Side-chain choices for a minibinder against a rhodanese domain-containing protein

The site on this rhodanese domain-containing protein sets a small aromatic and methionine patch among many aspartates and glutamates. A binder has to cover the greasy part while accommodating carboxylates that are costly to strip of water.

Target sequence: MDQYQQLVEAALQTVDEVFPWDLEEEIETTSSLILLDIREAHEFEMMHIKNSLHVPRGVLEGACVWNYDDTVPELAKARNQNIIVICRSGNRSALAAQTMQLMGFENVRSLKMGIKGWNDNDIEMVDANQQIVDIDKADKWLNMAVSADKLQP

Starting minibinder, 70 residues: FEVDFRNYTSEDYFRLYQFVETGEPRESLEVLRRHRDGLKGRLRERVERLIRRFKDRNPEAYERYKHIVQ

Computed backbone of the complex, before any changes:
Amino acid sequence: MDQYQQLVEAALQTVDEVFPWDLEEEIETTSSLILLDIREAHEFEMMHIKNSLHVPRGVLEGACVWNYDDTVPELAKARNQNIIVICRSGNRSALAAQTMQLMGFENVRSLKMGIKGWNDNDIEMVDANQQIVDIDKADKWLNMAVSADKLQP
Amino acid sequence: FEVDFRNYTSEDYFRLYQFVETGEPRESLEVLRRHRDGLKGRLRERVERLIRRFKDRNPEAYERYKHIVQ
């Protein structure tokens, strides 16, 4: 297990996860739920869960507090709200949720398996133009092979 | 693979999902069939989605073993 996964496993000691199929139902039955997508802009623009709030991971902490250029008022006031943190595969979101817990967020969870798991279960997503994304095109994008120059020699 | 369909949980469904991702194709379809047949309503619909995804990702294996889920 590499150091990245060690950090994720440590975060999951205190960070609760939600399965895609359970979140799908929760969205339908719960009126006050923040879907927080922490991926990069191009990832979000290609596909995301409808009604997601987009805050890239690199500015997340500043977005969660008042009086910063990065401040996102919807987050800065949301310590008591139900928040689901979303990334591609569930690793970045577990770490981000842990950070948000340290910042006083009381009801933050991570989406298990991320956008990949969401798409794997045929749950609908939209693009930047609010058009429904084709499941098979999303699958190809989400499962692109790691280029050879990034593999362990 | 053992499961109690009377008390089927999200963890049981996750175990099925993982088994299909990592398991042998014939056995994956056998387990998928049993879950589909043992479940009703939304849970059955989710298993039917998994069978479709198996077909999409494993078309050759699906053609060979599709009789299991028919």

Nothing here is measured at the bench; the structures and the outcomes are all computed predictions. At the start, binder helix 1 lies across target Phe19, Trp21 and Met113, while helix 3 faces the acidic residues alongside. Each mutant is made from, and compared with, the best design so far, which I call the baseline.

1. Binder aspartate 56 to arginine. The aspartate sits in helix 3, near the like charge of target Asp136. In predicted binding, this mutant is greatly improved, and it becomes the baseline. Arg56 forms a salt bridge with target Asp122 and lies against Ile135, Asp136 and Asp139, while binder Glu21 is no longer close to target Asp120. Replacing repulsion with attraction probably explains the gain.

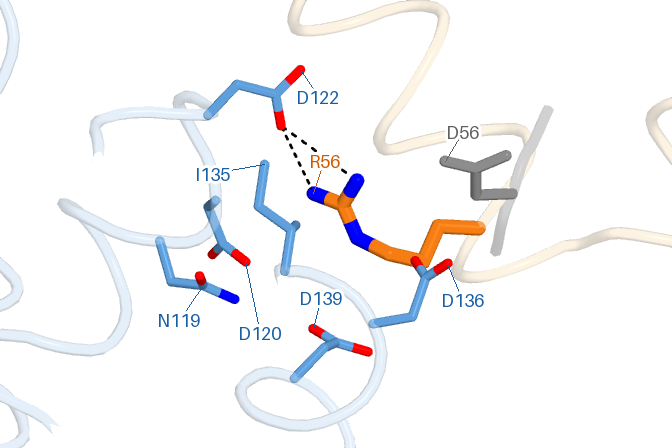
Aspartate 56 (gray) to arginine (orange), with target residues including Asp122, Ile135, Asp136 and Asp139 in blue. Throughout, dashed lines are the polar contacts of just the one model drawn; a bond that most other predictions lack is treated as absent in the text.

2. Binder serine 10 to tryptophan. This helix 1 serine touches target Phe19 and hydrogen-bonds to Trp21 and Asp22. The edit brings a large loss in predicted affinity and is dropped. The mutant cannot be placed reliably on the target, so its contacts are unknown. An indole may simply be too bulky for the spot the hydroxyl occupies.

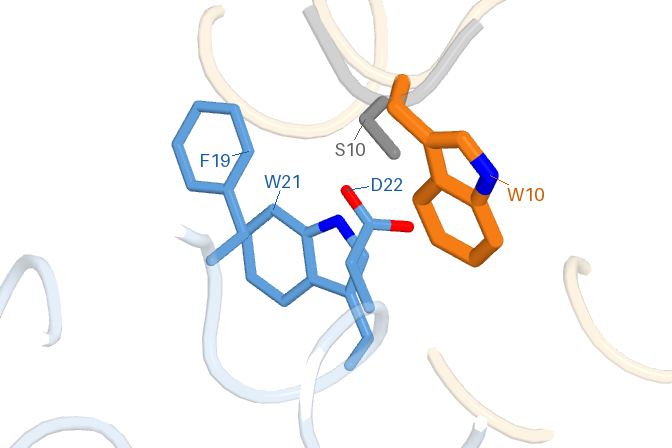
Serine 10 to tryptophan, with target Phe19, Trp21 and Asp22.

3. Binder arginine 53 to leucine. In helix 3, the arginine rests against target Asp120 and pairs with its charge. Binding is computed to be tighter, so the leucine is carried forward. It still touches target Asp120, binder Arg56 gains a hydrogen bond to that residue's backbone, and binder Arg49 settles against target Asn121. Better seating of these neighbors may outweigh both the lost salt bridge and the return of binder Glu21 toward target Asp120.

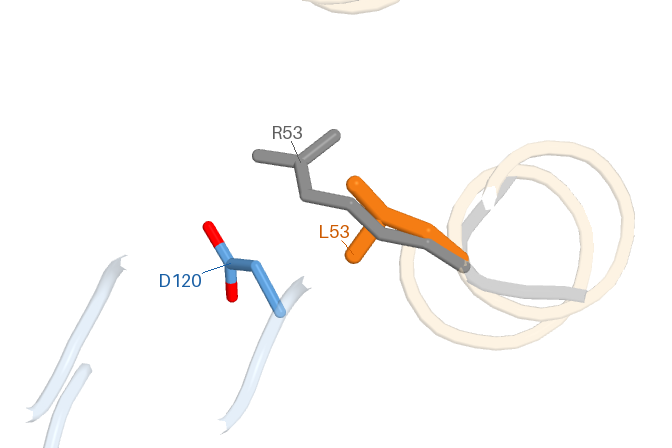
Arginine 53 to leucine, with target Asp120.

4. Binder phenylalanine 14 to tyrosine. This helix 1 ring nestles among target Phe19, Trp21, Lys112 and Met113. With tyrosine in place, the binder is predicted to roughly match the baseline, which keeps its phenylalanine. The new ring has the same partners, and its hydroxyl seems to add nothing useful.

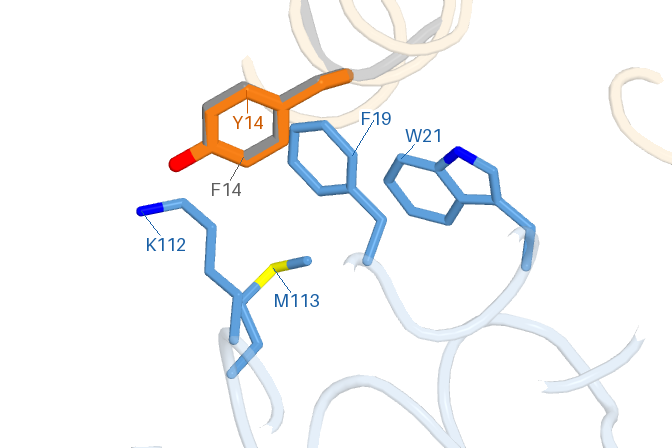
Phenylalanine 14 to tyrosine, with target Phe19, Trp21, Lys112 and Met113.

5. Binder phenylalanine 14 to leucine. The ring being replaced spans the patch from target Phe19 and Trp21 to Lys112 and Met113. Modelled binding is impaired, and phenylalanine stays. Leucine reaches only target Phe19 and Trp21, and binder Glu11 loses touch with Phe19. Taken with the tyrosine result, this suggests that covering the patch takes the breadth of an aromatic ring.

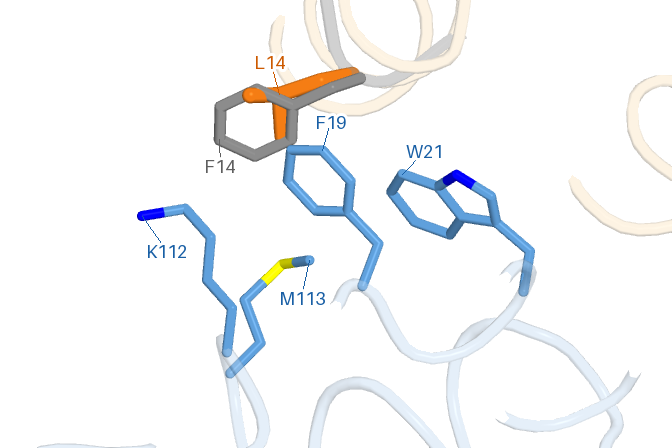
Phenylalanine 14 to leucine, with target Phe19, Trp21, Lys112 and Met113.

6. Binder leucine 53 to valine. The leucine leans on target Asp120. Predicted affinity falls sharply, so the baseline stands. Valine touches target Asn121 and Asp122 instead. Although other contacts form, binder Ser10 loses its hydrogen bond to target Trp21, and binder Tyr13 and Arg49 lose interactions with target Asn121. The shorter, beta-branched side chain may shift how both helices sit.

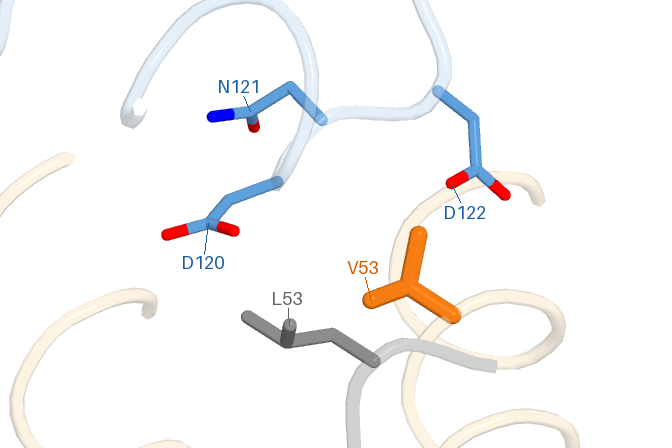
Leucine 53 to valine, with target Asp120, Asn121 and Asp122.

7. Binder arginine 34 to leucine. This helix 2 residue makes no lasting contact with the target. Computed binding is essentially unaltered, and the edit is not kept. Leucine finds no partner either, as you would expect away from the interface.

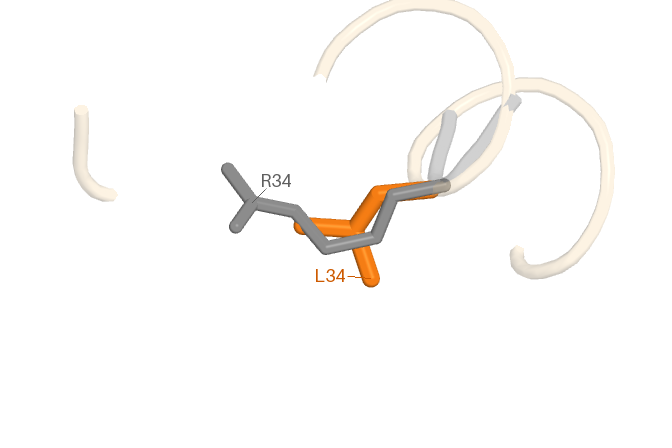
Arginine 34 to leucine, with no target residue near enough to draw.

8. Binder arginine 57 to tyrosine. From helix 3, the arginine forms salt bridges with target Asp120 and Asp139. The mutant is predicted to underperform the baseline and is set aside. Tyrosine hydrogen-bonds to target Lys116, Asp120, Asp139 and Asn143, but binder Tyr17 lets go of target Asp120, and binder Tyr13 loses its bond to target Asn121. Neutral hydrogen bonds apparently do not make up for charge pairing here.

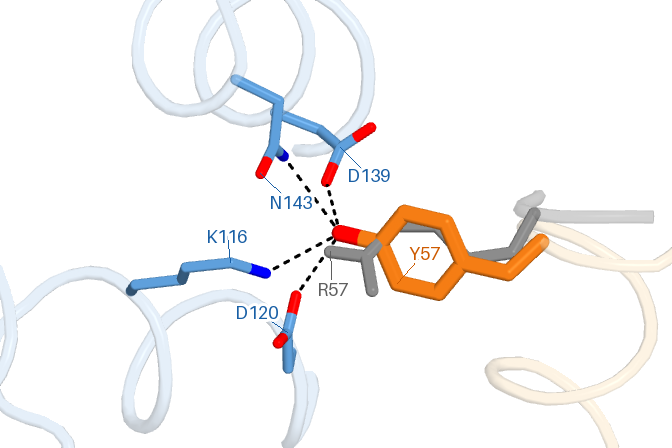
Arginine 57 to tyrosine, with target Lys116, Asp120, Asp139 and Asn143.

9. Binder arginine 57 to glycine. Again the starting point is the arginine linking target Asp120 and Asp139. Binding-wise, the prediction is an impaired mutant, so arginine remains. Glycine has no persistent target contact, and binder Arg56 also loses a salt bridge to target Asp139. Both replacements at position 57 remove the positive charge, the likeliest common cause.

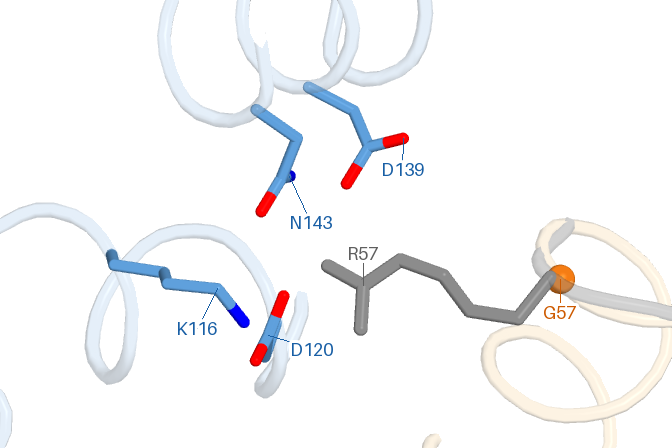
Arginine 57 to glycine, with target Lys116, Asp120, Asp139 and Asn143.

10. Binder arginine 49 to tyrosine. This helix 3 arginine pairs with target Glu24, hydrogen-bonds to the Asn121 backbone and lies along Asn121 and Asp122. The result is a predicted affinity loss, and the edit is discarded. Tyrosine preserves the packing but neither polar interaction. New salt bridges, from binder Arg46 to target Glu24 and binder Arg56 to target Asp136, seem insufficient to compensate.

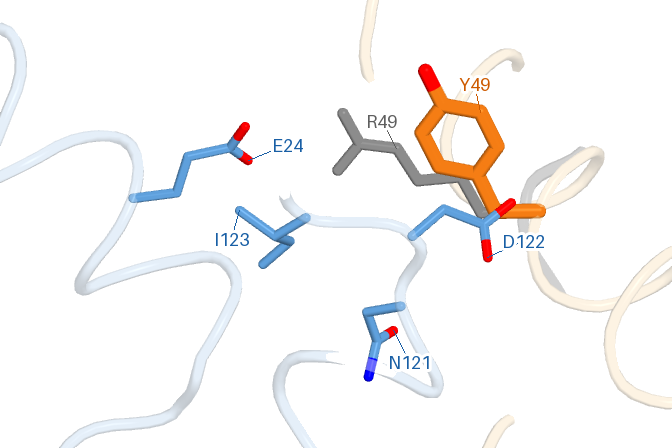
Arginine 49 to tyrosine, with target Glu24, Asn121, Asp122 and Ile123.

11. Binder arginine 42 to glutamate. The arginine, also in helix 3, rests on target Glu25 and forms salt bridges with Glu25 and Glu28. The computation gives weaker binding, leaving the baseline as it is. Glutamate makes no stable target contact, presumably because its negative charge is unwelcome beside those carboxylates.

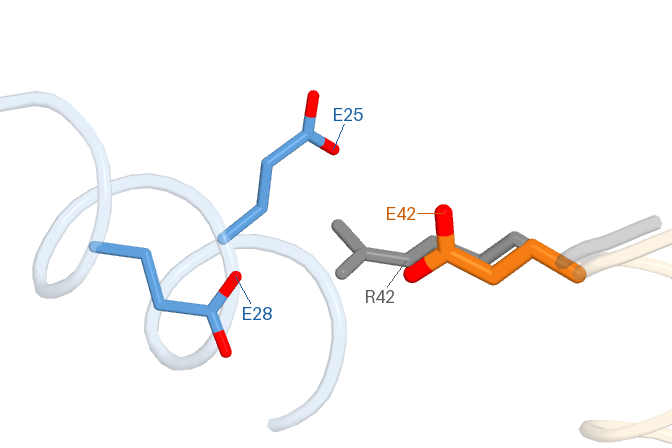
Arginine 42 to glutamate, with target Glu25 and Glu28.

12. Binder tyrosine 13 to histidine. This helix 1 tyrosine lies against target Trp21 and hydrogen-bonds to Asn121. With histidine there, the binder is expected to outbind the baseline, and it takes over that role. His13 keeps the contact with target Trp21, and binder Ser10 now presses against that tryptophan too. Hydrogen bonds to target Asn121 disappear from both binder position 13 and Arg49. The smaller ring may let helix 1 settle closer, but the contacts do not clearly explain the gain.

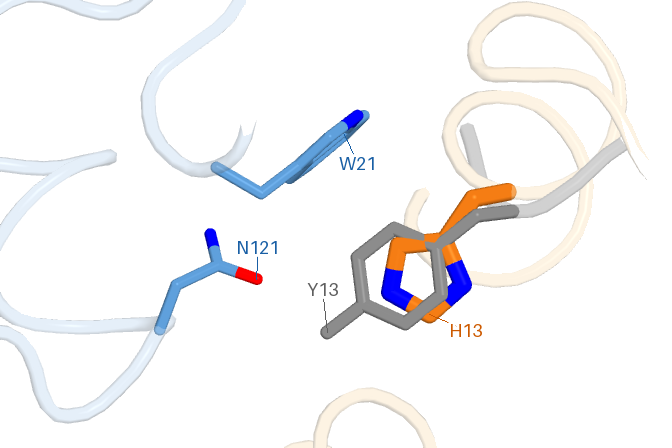
Tyrosine 13 to histidine, with target Trp21 and Asn121.

13. Binder serine 10 to tyrosine. The serine now touches target Phe19 and Trp21 and hydrogen-bonds to Trp21 and Asp22. Predicted binding suffers, and serine is retained. Tyrosine touches all of those residues, bonds to target Trp21 through its backbone and adds a hydrogen bond to Glu25. However, the bond to target Asp22 is gone, and binder Arg42 loses its hold on target Glu25. The ring probably gains its contacts by displacing more useful ones.

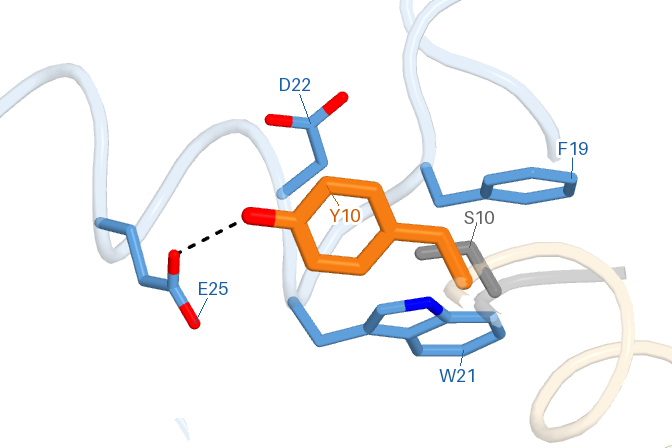
Serine 10 to tyrosine, with target Phe19, Trp21, Asp22 and Glu25.

14. Binder serine 10 to leucine. This is the same serine, tucked beside target Phe19 and bonded to Trp21 and Asp22. The edit leads to a large drop in predicted affinity and is not adopted. Leucine touches target Phe19 and Asp22 without any hydrogen bonding. Tryptophan, tyrosine and leucine together suggest that this position suits a small, polar side chain.

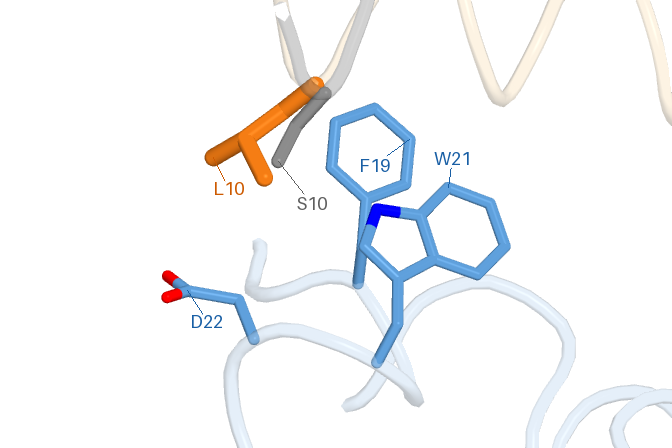
Serine 10 to leucine, with target Phe19, Trp21 and Asp22.

15. Binder leucine 53 to arginine. This puts the starting residue back where leucine contacts target Asp120, now with binder His13 present. Computed binding is weaker, so leucine stays. The salt bridge to target Asp120 returns and binder Arg49 and Arg57 gain contacts, but binder Arg56 loses its hydrogen bond to the Asp120 backbone. That mirrors mutant 3 and supports the idea that leucine helps through its neighbor.

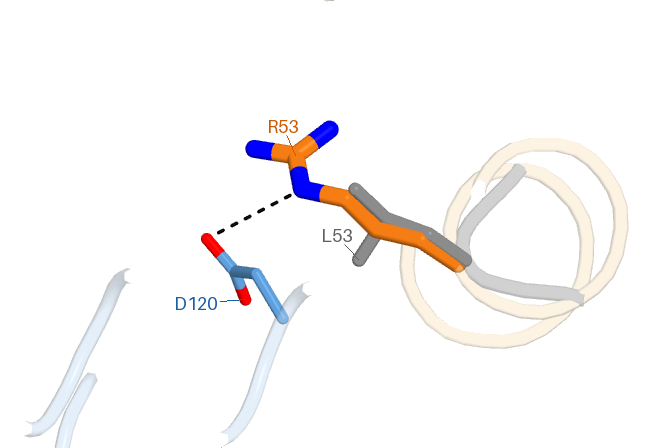
Leucine 53 to arginine, with target Asp120.

16. Binder arginine 46 to tyrosine. This helix 3 arginine lies against target Trp21 and pairs with Glu25. With tyrosine in place, the binder is modelled as about level with the baseline, which remains unchanged. The ring still meets target Trp21 and its hydroxyl hydrogen-bonds to Glu25, so it plausibly does both of the arginine's jobs.

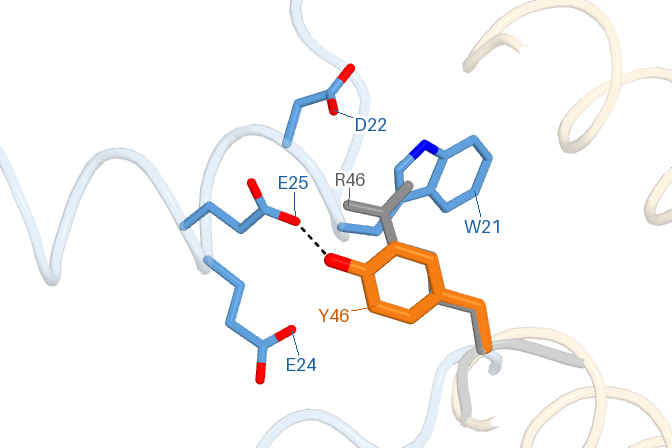
Arginine 46 to tyrosine, with target Trp21, Asp22, Glu24 and Glu25.

The best design in the series combines tyrosine 13 to histidine, arginine 53 to leucine and aspartate 56 to arginine. It ranks far above the start in predicted binding, and its interface is modelled with confidence.

Final sequence: FEVDFRNYTSEDHFRLYQFVETGEPRESLEVLRRHRDGLKGRLRERVERLIRLFKRRNPEAYERYKHIVQ

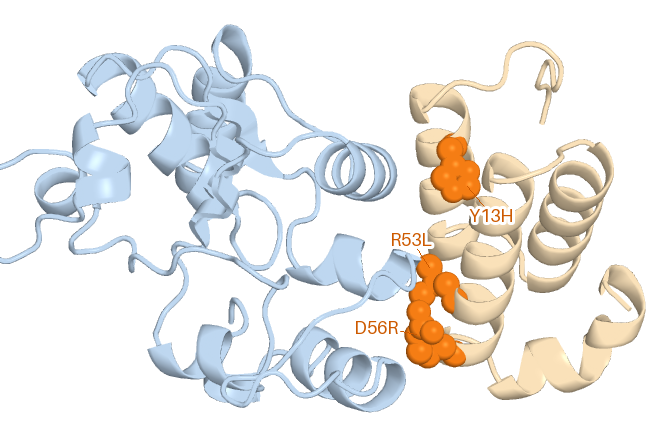
The final complex, with the target in pale blue, the binder in pale orange and the side chains that differ from the start as orange spheres.

So what does this target want? On binder helix 1, the predictions favor a small hydrogen-bonding serine at 10, histidine over tyrosine at 13, and phenylalanine or tyrosine at 14 to span target Phe19, Trp21, Lys112 and Met113. On helix 3, they favor arginines at 42, 49, 56 and 57 facing the target's carboxylates, while 46 accepts arginine or tyrosine. Position 53 prefers leucine even though arginine can form a salt bridge there.

The predictions argue against bulk at binder position 10, leucine at 14, valine at 53, removing the charge at 49 or 57, and acidic side chains at 42 or 56.